The binder covers a surface of ubiquitin conjugation factor E4 A made of loops, neighbouring helices and a short strand. The loops expose proline, isoleucine and phenylalanine side chains, alongside charged residues and backbone groups available for hydrogen bonding.

Target sequence: MTNIKHNRSTYFFVINTVKIKTHIIAVQQKENDAVYDDAPDEYLDPITSTLMVDPVMLPSSRQIIDRSTIARHLLSDQTDPFNRNPLRMQDVIPQSELKQEIEQWKMSRHRQQS

Starting antibody Fv: VH: QVQLQESGPGLVKPSETLSLTCTVSGGSIKSRKYHWGWIRQPPGKGLEWIGSISNNGDTEYNPSLKSRVTISVDTSKNQFSLKMNSMTAADTAVYYCARIRWRLSKPTLFILQRYFDYWGQGTLVTVSS VL: QSALTQPPSVSGAPGQRVAISCTGSSANIGAGYDVHWYQQLPRTAPKLLIYGNDIRPSGVPDRFSGSQSGTSASLVITGLQPEDEADYFCQSWDDSLDASVFGTGTKVTVL

Binder residues are marked HC (heavy chain) or LC (light chain) and numbered sequentially along each chain. Unmarked residues belong to the target. Nothing here is measured in a laboratory: both the structures and the effects of mutations are computed predictions.

## Trial 1

HC p.His35Phe + p.Trp102Phe appears to improve predicted binding over the starting design. In CDR-H1, HC His35 only grazes Gln63 and Phe82, whereas phenylalanine rests against Phe82. In CDR-H3, HC Phe102 keeps the tryptophan's contacts with Pro46, Ile47 and Phe82 but lacks its hydrogen bond to the Pro46 backbone.

The binder shifts, bringing HC Leu112 against Ile47, Pro81 and Phe82, while HC Phe110 leaves Ile47 and Pro81 and HC Glu60 loses its salt bridge to Arg84. Better nonpolar cover of Phe82 may outweigh these losses, although neither mutation is isolated. Both are carried forward.

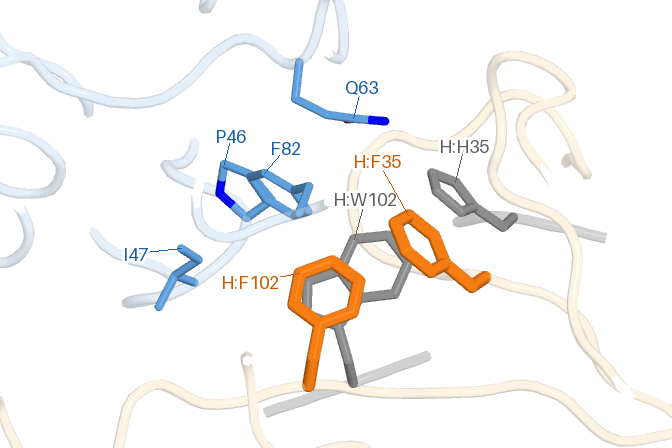
HC p.His35Phe + p.Trp102Phe beside Pro46, Ile47, Gln63 and Phe82, with old side chains in gray, new ones in orange and target residues in blue. In every panel, a dashed line is a polar contact in that particular model; the description keeps to bonds found in a majority of the models.

## Trial 2

With HC p.Lys33His + p.Phe102Leu, the modelled complex seems more tightly bound than the running best. HC Lys33 in CDR-H1 by now only brushes Asp41 and Pro46. Histidine lies against Pro46 and Ser49 and hydrogen-bonds to the Pro46 backbone. The smaller HC Leu102 gives up Pro46 but retains Ile47 and Phe82.

The binder moves again, and HC Arg32 gains hydrogen bonds to the target backbone while HC Arg101 loses one. A compact polar ring may suit the Pro46 loop better than a flexible lysine. Both mutations are kept.

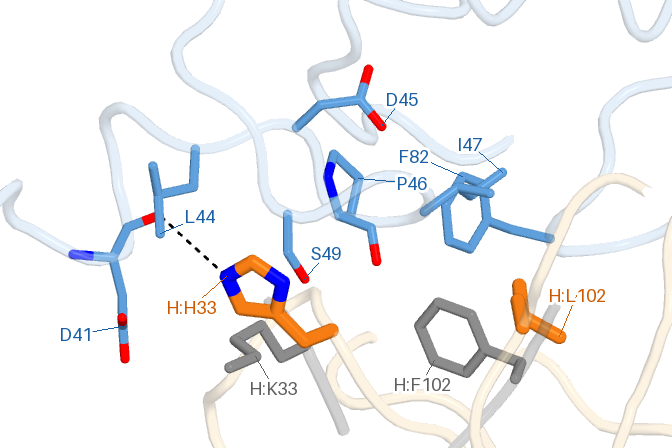
HC p.Lys33His + p.Phe102Leu with Asp41, Pro46, Ile47, Ser49 and Phe82.

## Trial 3

Carrying HC p.Arg32Ser + p.Pro107Val, the design is predicted to be a stronger binder than the running best. HC Arg32 in CDR-H1 hydrogen-bonds to the backbone of Asp41, Glu42, Leu44 and Ile64, whereas serine hardly reaches the target. HC position 107 in CDR-H3 makes no lasting contact as either proline or valine.

Elsewhere, HC Leu102 gains Pro81 and HC Arg103 engages Ile47, while HC His33 loses its hydrogen bond to Pro46 and HC Leu104 leaves His73. Contacts at the mutated sites do not explain the gain, which may be indirect. This variant becomes the running best.

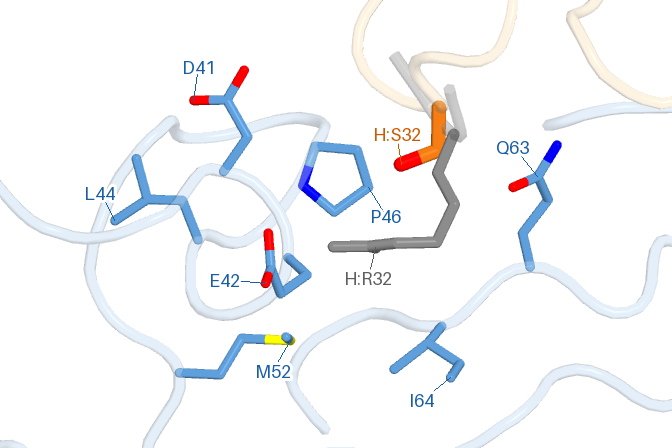
HC p.Arg32Ser with Asp41, Glu42, Leu44, Pro46, Gln63 and Ile64.

## Trial 4

Against the running best, HC p.Ser54Met + p.Asp58Met is predicted to give a far poorer binder. In CDR-H2, HC Ser54 sits just within reach of Gln63, and HC Asp58 lies against Asn83. The variant cannot be placed reliably on the target, so its contacts are unknown. Two long nonpolar side chains may fit badly along this polar edge. Neither is retained.

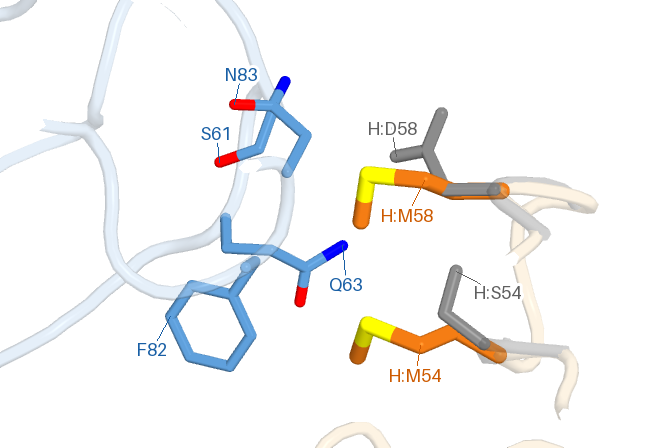
HC p.Ser54Met + p.Asp58Met with Ser61, Gln63, Phe82 and Asn83.

## Trial 5

In the HC p.Phe35Tyr + p.Asn56Gln variant, the computed association with the target is much weaker than in the running best. HC Tyr35 stays against Phe82 and adds a hydrogen bond to its backbone. In CDR-H2, HC Asn56 hydrogen-bonds to the Ser61 backbone, but the longer glutamine only skims Ser61, Arg62 and Gln63. The lost bond, the cost of burying a hydroxyl, or both could be responsible. The pair is discarded.

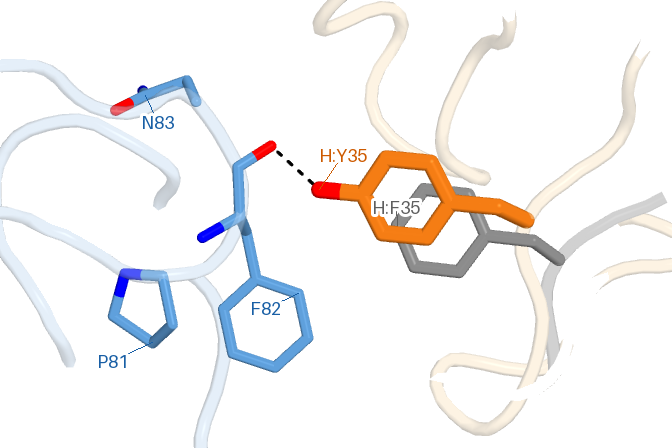
HC p.Phe35Tyr with Pro81, Phe82 and Asn83.

## Trial 6

Predicted binding after HC p.Asp58Glu + p.Arg103Leu is far worse than that of the running best. Glutamate keeps the charge of HC Asp58 but lengthens the side chain beside Asn83. In CDR-H3, HC Arg103 lies along Ile47 and hydrogen-bonds to its backbone and to Ser49, bonds that a leucine side chain cannot make. The variant has no dependable bound structure, so the cause remains open. The running best stands.

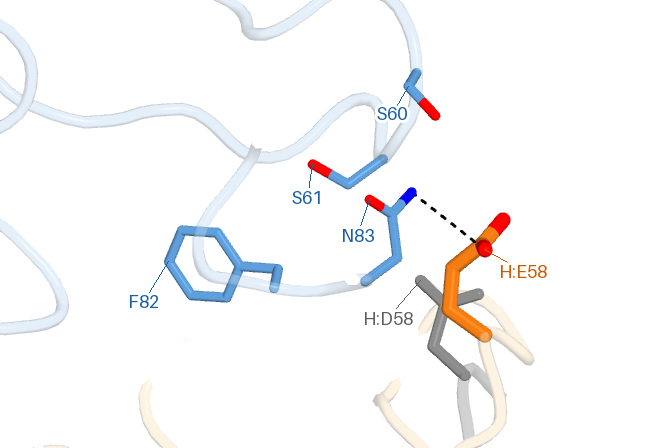
HC p.Asp58Glu with Ser60, Ser61, Phe82 and Asn83.

## Trial 7

HC p.His33Ile + p.Leu112Lys appears to impair predicted binding severely. In the running best, HC His33 contacts Leu44 and Pro46 and hydrogen-bonds to the backbone of Asp41 and Leu44. Isoleucine touches all three residues but forms neither bond. HC Leu112 in CDR-H3 covers His73 and Pro81, whereas lysine finds no stable partner.

The binder repositions, and new hydrogen bonds from HC Ser31 and HC Ser32 to Asp41 do not compensate. Each mutation plausibly mismatches its site, one removing polar groups and the other replacing a nonpolar contact with a charge. Both are dropped.

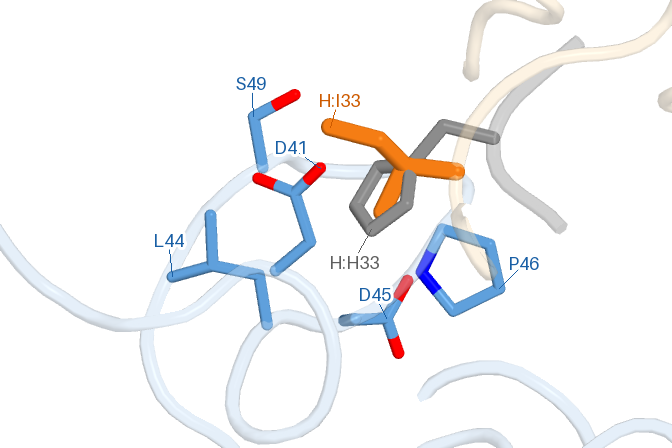
HC p.His33Ile with Asp41, Leu44, Asp45, Pro46 and Ser49.

## Trial 8

With HC p.Arg103Tyr + p.Phe110Val, the modelled complex seems about as tightly bound as the running best. HC Tyr103 loses the arginine's hydrogen bonds and only grazes Ile47. In CDR-H3, HC Val110 keeps the phenylalanine's contacts with Val18, Leu75 and Ser76, including a hydrogen bond from its own backbone to Ser76, and trades Ile15 for Arg72.

HC Leu102 leaves Ile47 and Pro81, but HC Arg101 gains hydrogen bonds to the backbone of Pro46 and Ile47, which may offset the losses. The mutations are not carried forward.

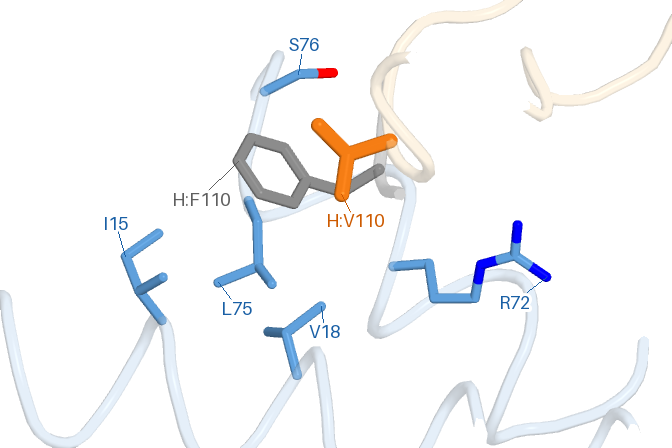
HC p.Phe110Val with Ile15, Val18, Arg72, Leu75 and Ser76.

## Trial 9

Carrying HC p.Phe35Tyr + p.Arg103Val, the design is expected to be a weaker binder than the running best. HC Tyr35 again adds a hydrogen bond to the Phe82 backbone. HC Val103 scarcely reaches Ile47 and loses the bonds to Ile47 and Ser49. HC Leu102 also parts from Ile47, although HC Arg101 gains a bond to the Pro46 backbone.

Because HC Arg103 is replaceable in trial 8 and both HC Tyr35 variants lose ground, the added hydroxyl is suspect, though never tested alone. Neither mutation is kept.

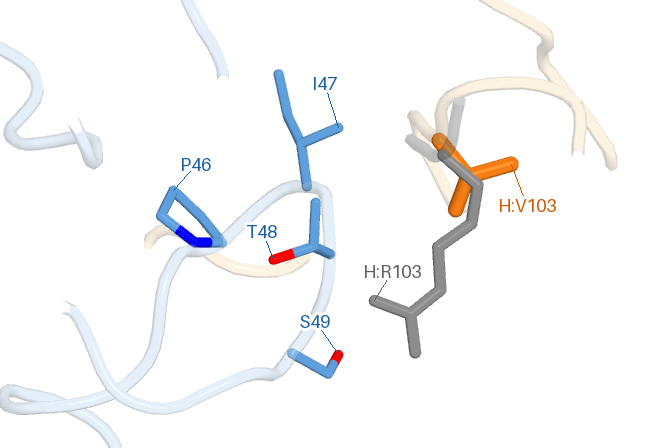
HC p.Arg103Val with Pro46, Ile47, Thr48 and Ser49.

## Trial 10

Against the running best, HC p.Ser54Thr + p.Arg101Lys is predicted to leave binding essentially unchanged. HC Thr54, like serine, makes only glancing contact. In CDR-H3, HC Arg101 hydrogen-bonds to Ser49, whereas lysine bonds to the Pro46 backbone, and HC Arg103 loses its hold on Ile47 and Ser49. Both mutations preserve side-chain character, and this target loop seems to accept more than one arrangement of hydrogen-bond donors. The running best is retained.

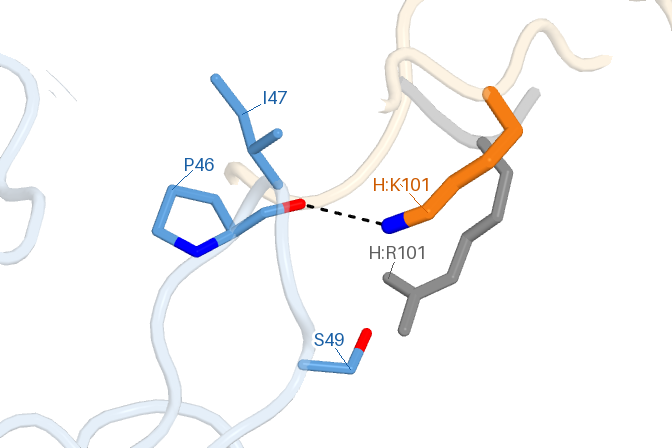
HC p.Arg101Lys with Pro46, Ile47 and Ser49.

## Trial 11

In the HC p.His33Ile + p.Leu112Phe variant, the predicted hold on the target is far weaker than in the running best. Isoleucine cannot supply the hydrogen bonds of HC His33, and phenylalanine adds bulk where HC Leu112 meets His73 and Pro81. The modelled placement is too uncertain to assign new contacts. The loss recurs without a charge at HC position 112, which suggests that the histidine matters, although crowding by phenylalanine is also possible. The pair is set aside.

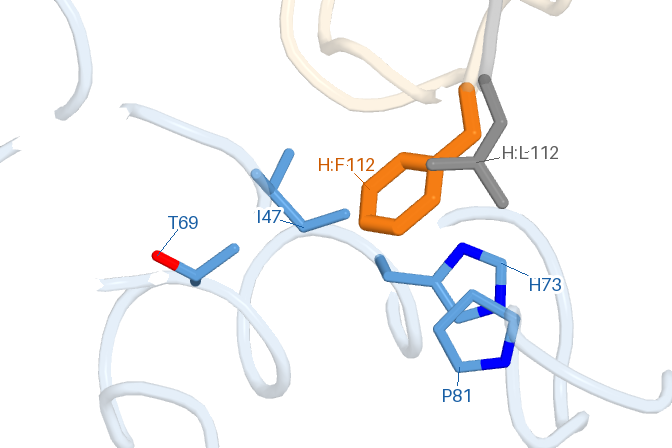
HC p.Leu112Phe with Ile47, Thr69, His73 and Pro81.

## Trial 12

Computed binding after HC p.Ser31Met + p.Leu104Glu is much worse than that of the running best. HC Ser31 in CDR-H1 has no regular partner, whereas methionine reaches Asp41. HC Leu104 in CDR-H3 rests against Ile47 and Arg72; glutamate instead forms a salt bridge with Arg72 and a backbone-to-backbone hydrogen bond with Ile47.

However, HC Leu109 loses Val18, Lys19 and Thr22. The new polar bonds may not repay the loss of packing by two leucines. Neither mutation is adopted.

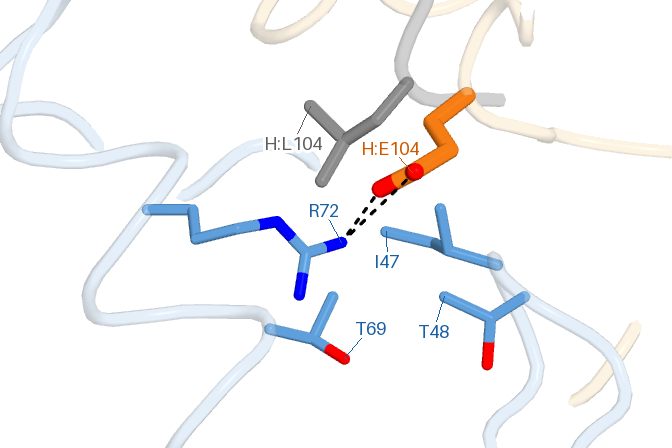
HC p.Leu104Glu with Ile47, Thr48, Thr69 and Arg72.

## Trial 13

HC p.His33Ile + p.Asp58Leu appears to weaken predicted binding greatly. Aliphatic side chains replace the histidine that bonds to Asp41 and Leu44 and the aspartate that meets Asn83. No trustworthy arrangement of the complex emerges. The result agrees with earlier losses involving both positions but cannot separate them, and the running best stays.

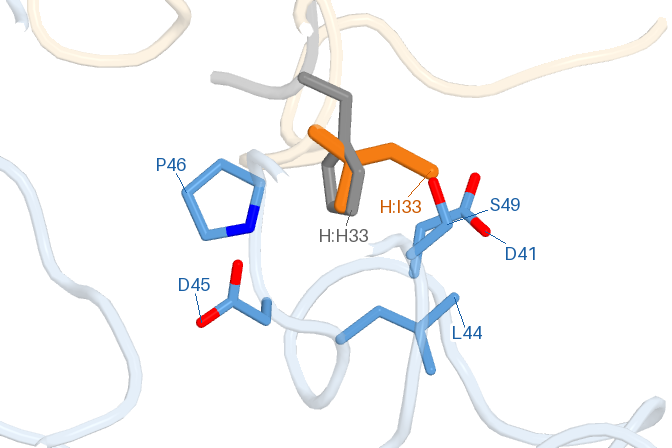
HC p.His33Ile with Asp41, Leu44, Asp45, Pro46 and Ser49.

## Trial 14

With HC p.Asp58Pro + p.Arg103Tyr, the modelled complex seems far more loosely bound than the running best. HC Pro58 touches Ser61 and Phe82 as well as Asn83, and HC Ser54 and HC Asn56 gain hydrogen bonds to Gln63. HC Tyr103 again only brushes Ile47, and HC Leu102 leaves Ile47 and Pro81.

The same tyrosine is tolerated in trial 8, so proline is the likelier cause. Its added contacts do not explain the loss, which may reflect the missing charge or a constrained backbone. The pair is rejected.

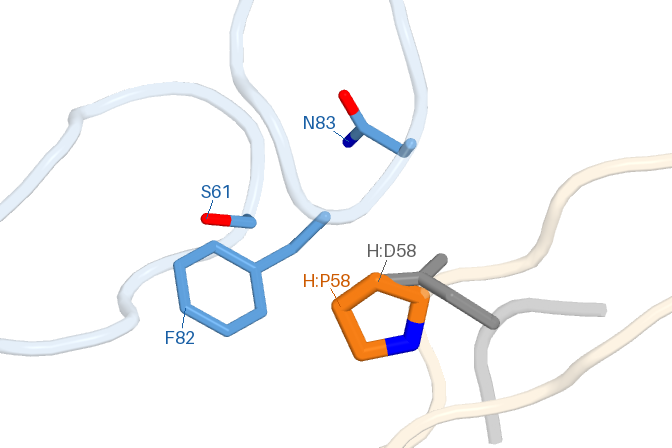
HC p.Asp58Pro with Ser61, Phe82 and Asn83.

## The resulting design

The overall best is the trial 3 variant, HC p.Arg32Ser + p.Lys33His + p.His35Phe + p.Trp102Leu + p.Pro107Val. It is predicted to bind far better than the starting design, and its interface is modelled with confidence.

Final sequence: VH: QVQLQESGPGLVKPSETLSLTCTVSGGSIKSSHYFWGWIRQPPGKGLEWIGSISNNGDTEYNPSLKSRVTISVDTSKNQFSLKMNSMTAADTAVYYCARIRLRLSKVTLFILQRYFDYWGQGTLVTVSS VL: QSALTQPPSVSGAPGQRVAISCTGSSANIGAGYDVHWYQQLPRTAPKLLIYGNDIRPSGVPDRFSGSQSGTSASLVITGLQPEDEADYFCQSWDDSLDASVFGTGTKVTVL

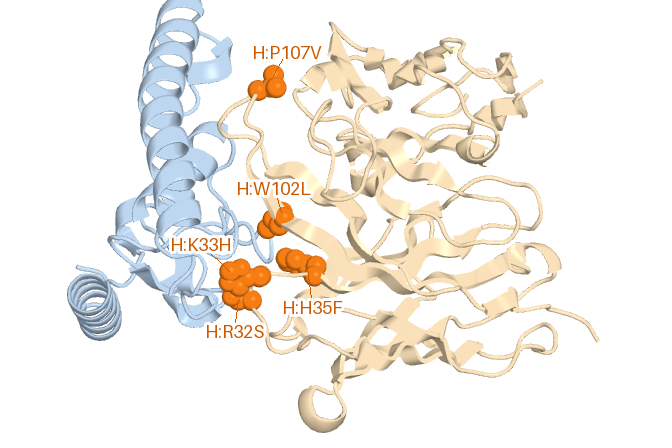
The whole final complex, with the target in pale blue, the binder in pale orange and side chains that differ from the start as orange spheres.

The predictions favor nonpolar cover of Ile47, Pro81 and Phe82, supplied by HC Phe35, HC Leu102, HC Leu104 and HC Leu112. HC Leu109 and HC Phe110 extend this cover to the helices around Val18 and Leu75. Around it, they favor polar side chains of suitable reach: HC His33 at the Asp41 and Leu44 backbone, HC Asn56 at Ser61 and HC Asp58 beside Asn83. HC Asn55 bonds to Gln63, and HC Glu60, LC Asp98 and LC Trp93 surround Arg84, although these four positions are untested.

There is some latitude, since HC Tyr103 with HC Val110, and HC Thr54 with HC Lys101, leave predicted binding about level. The predictions disfavor variants that replace HC His33 with isoleucine, replace HC Asp58 or HC Leu112, add a hydroxyl to HC Phe35, or put an acid in place of HC Leu104. Each of these preferences is inferred from paired mutations. Overall, they favor keeping the nonpolar packing and its polar border intact over adding hydrogen bonds or salt bridges at their expense.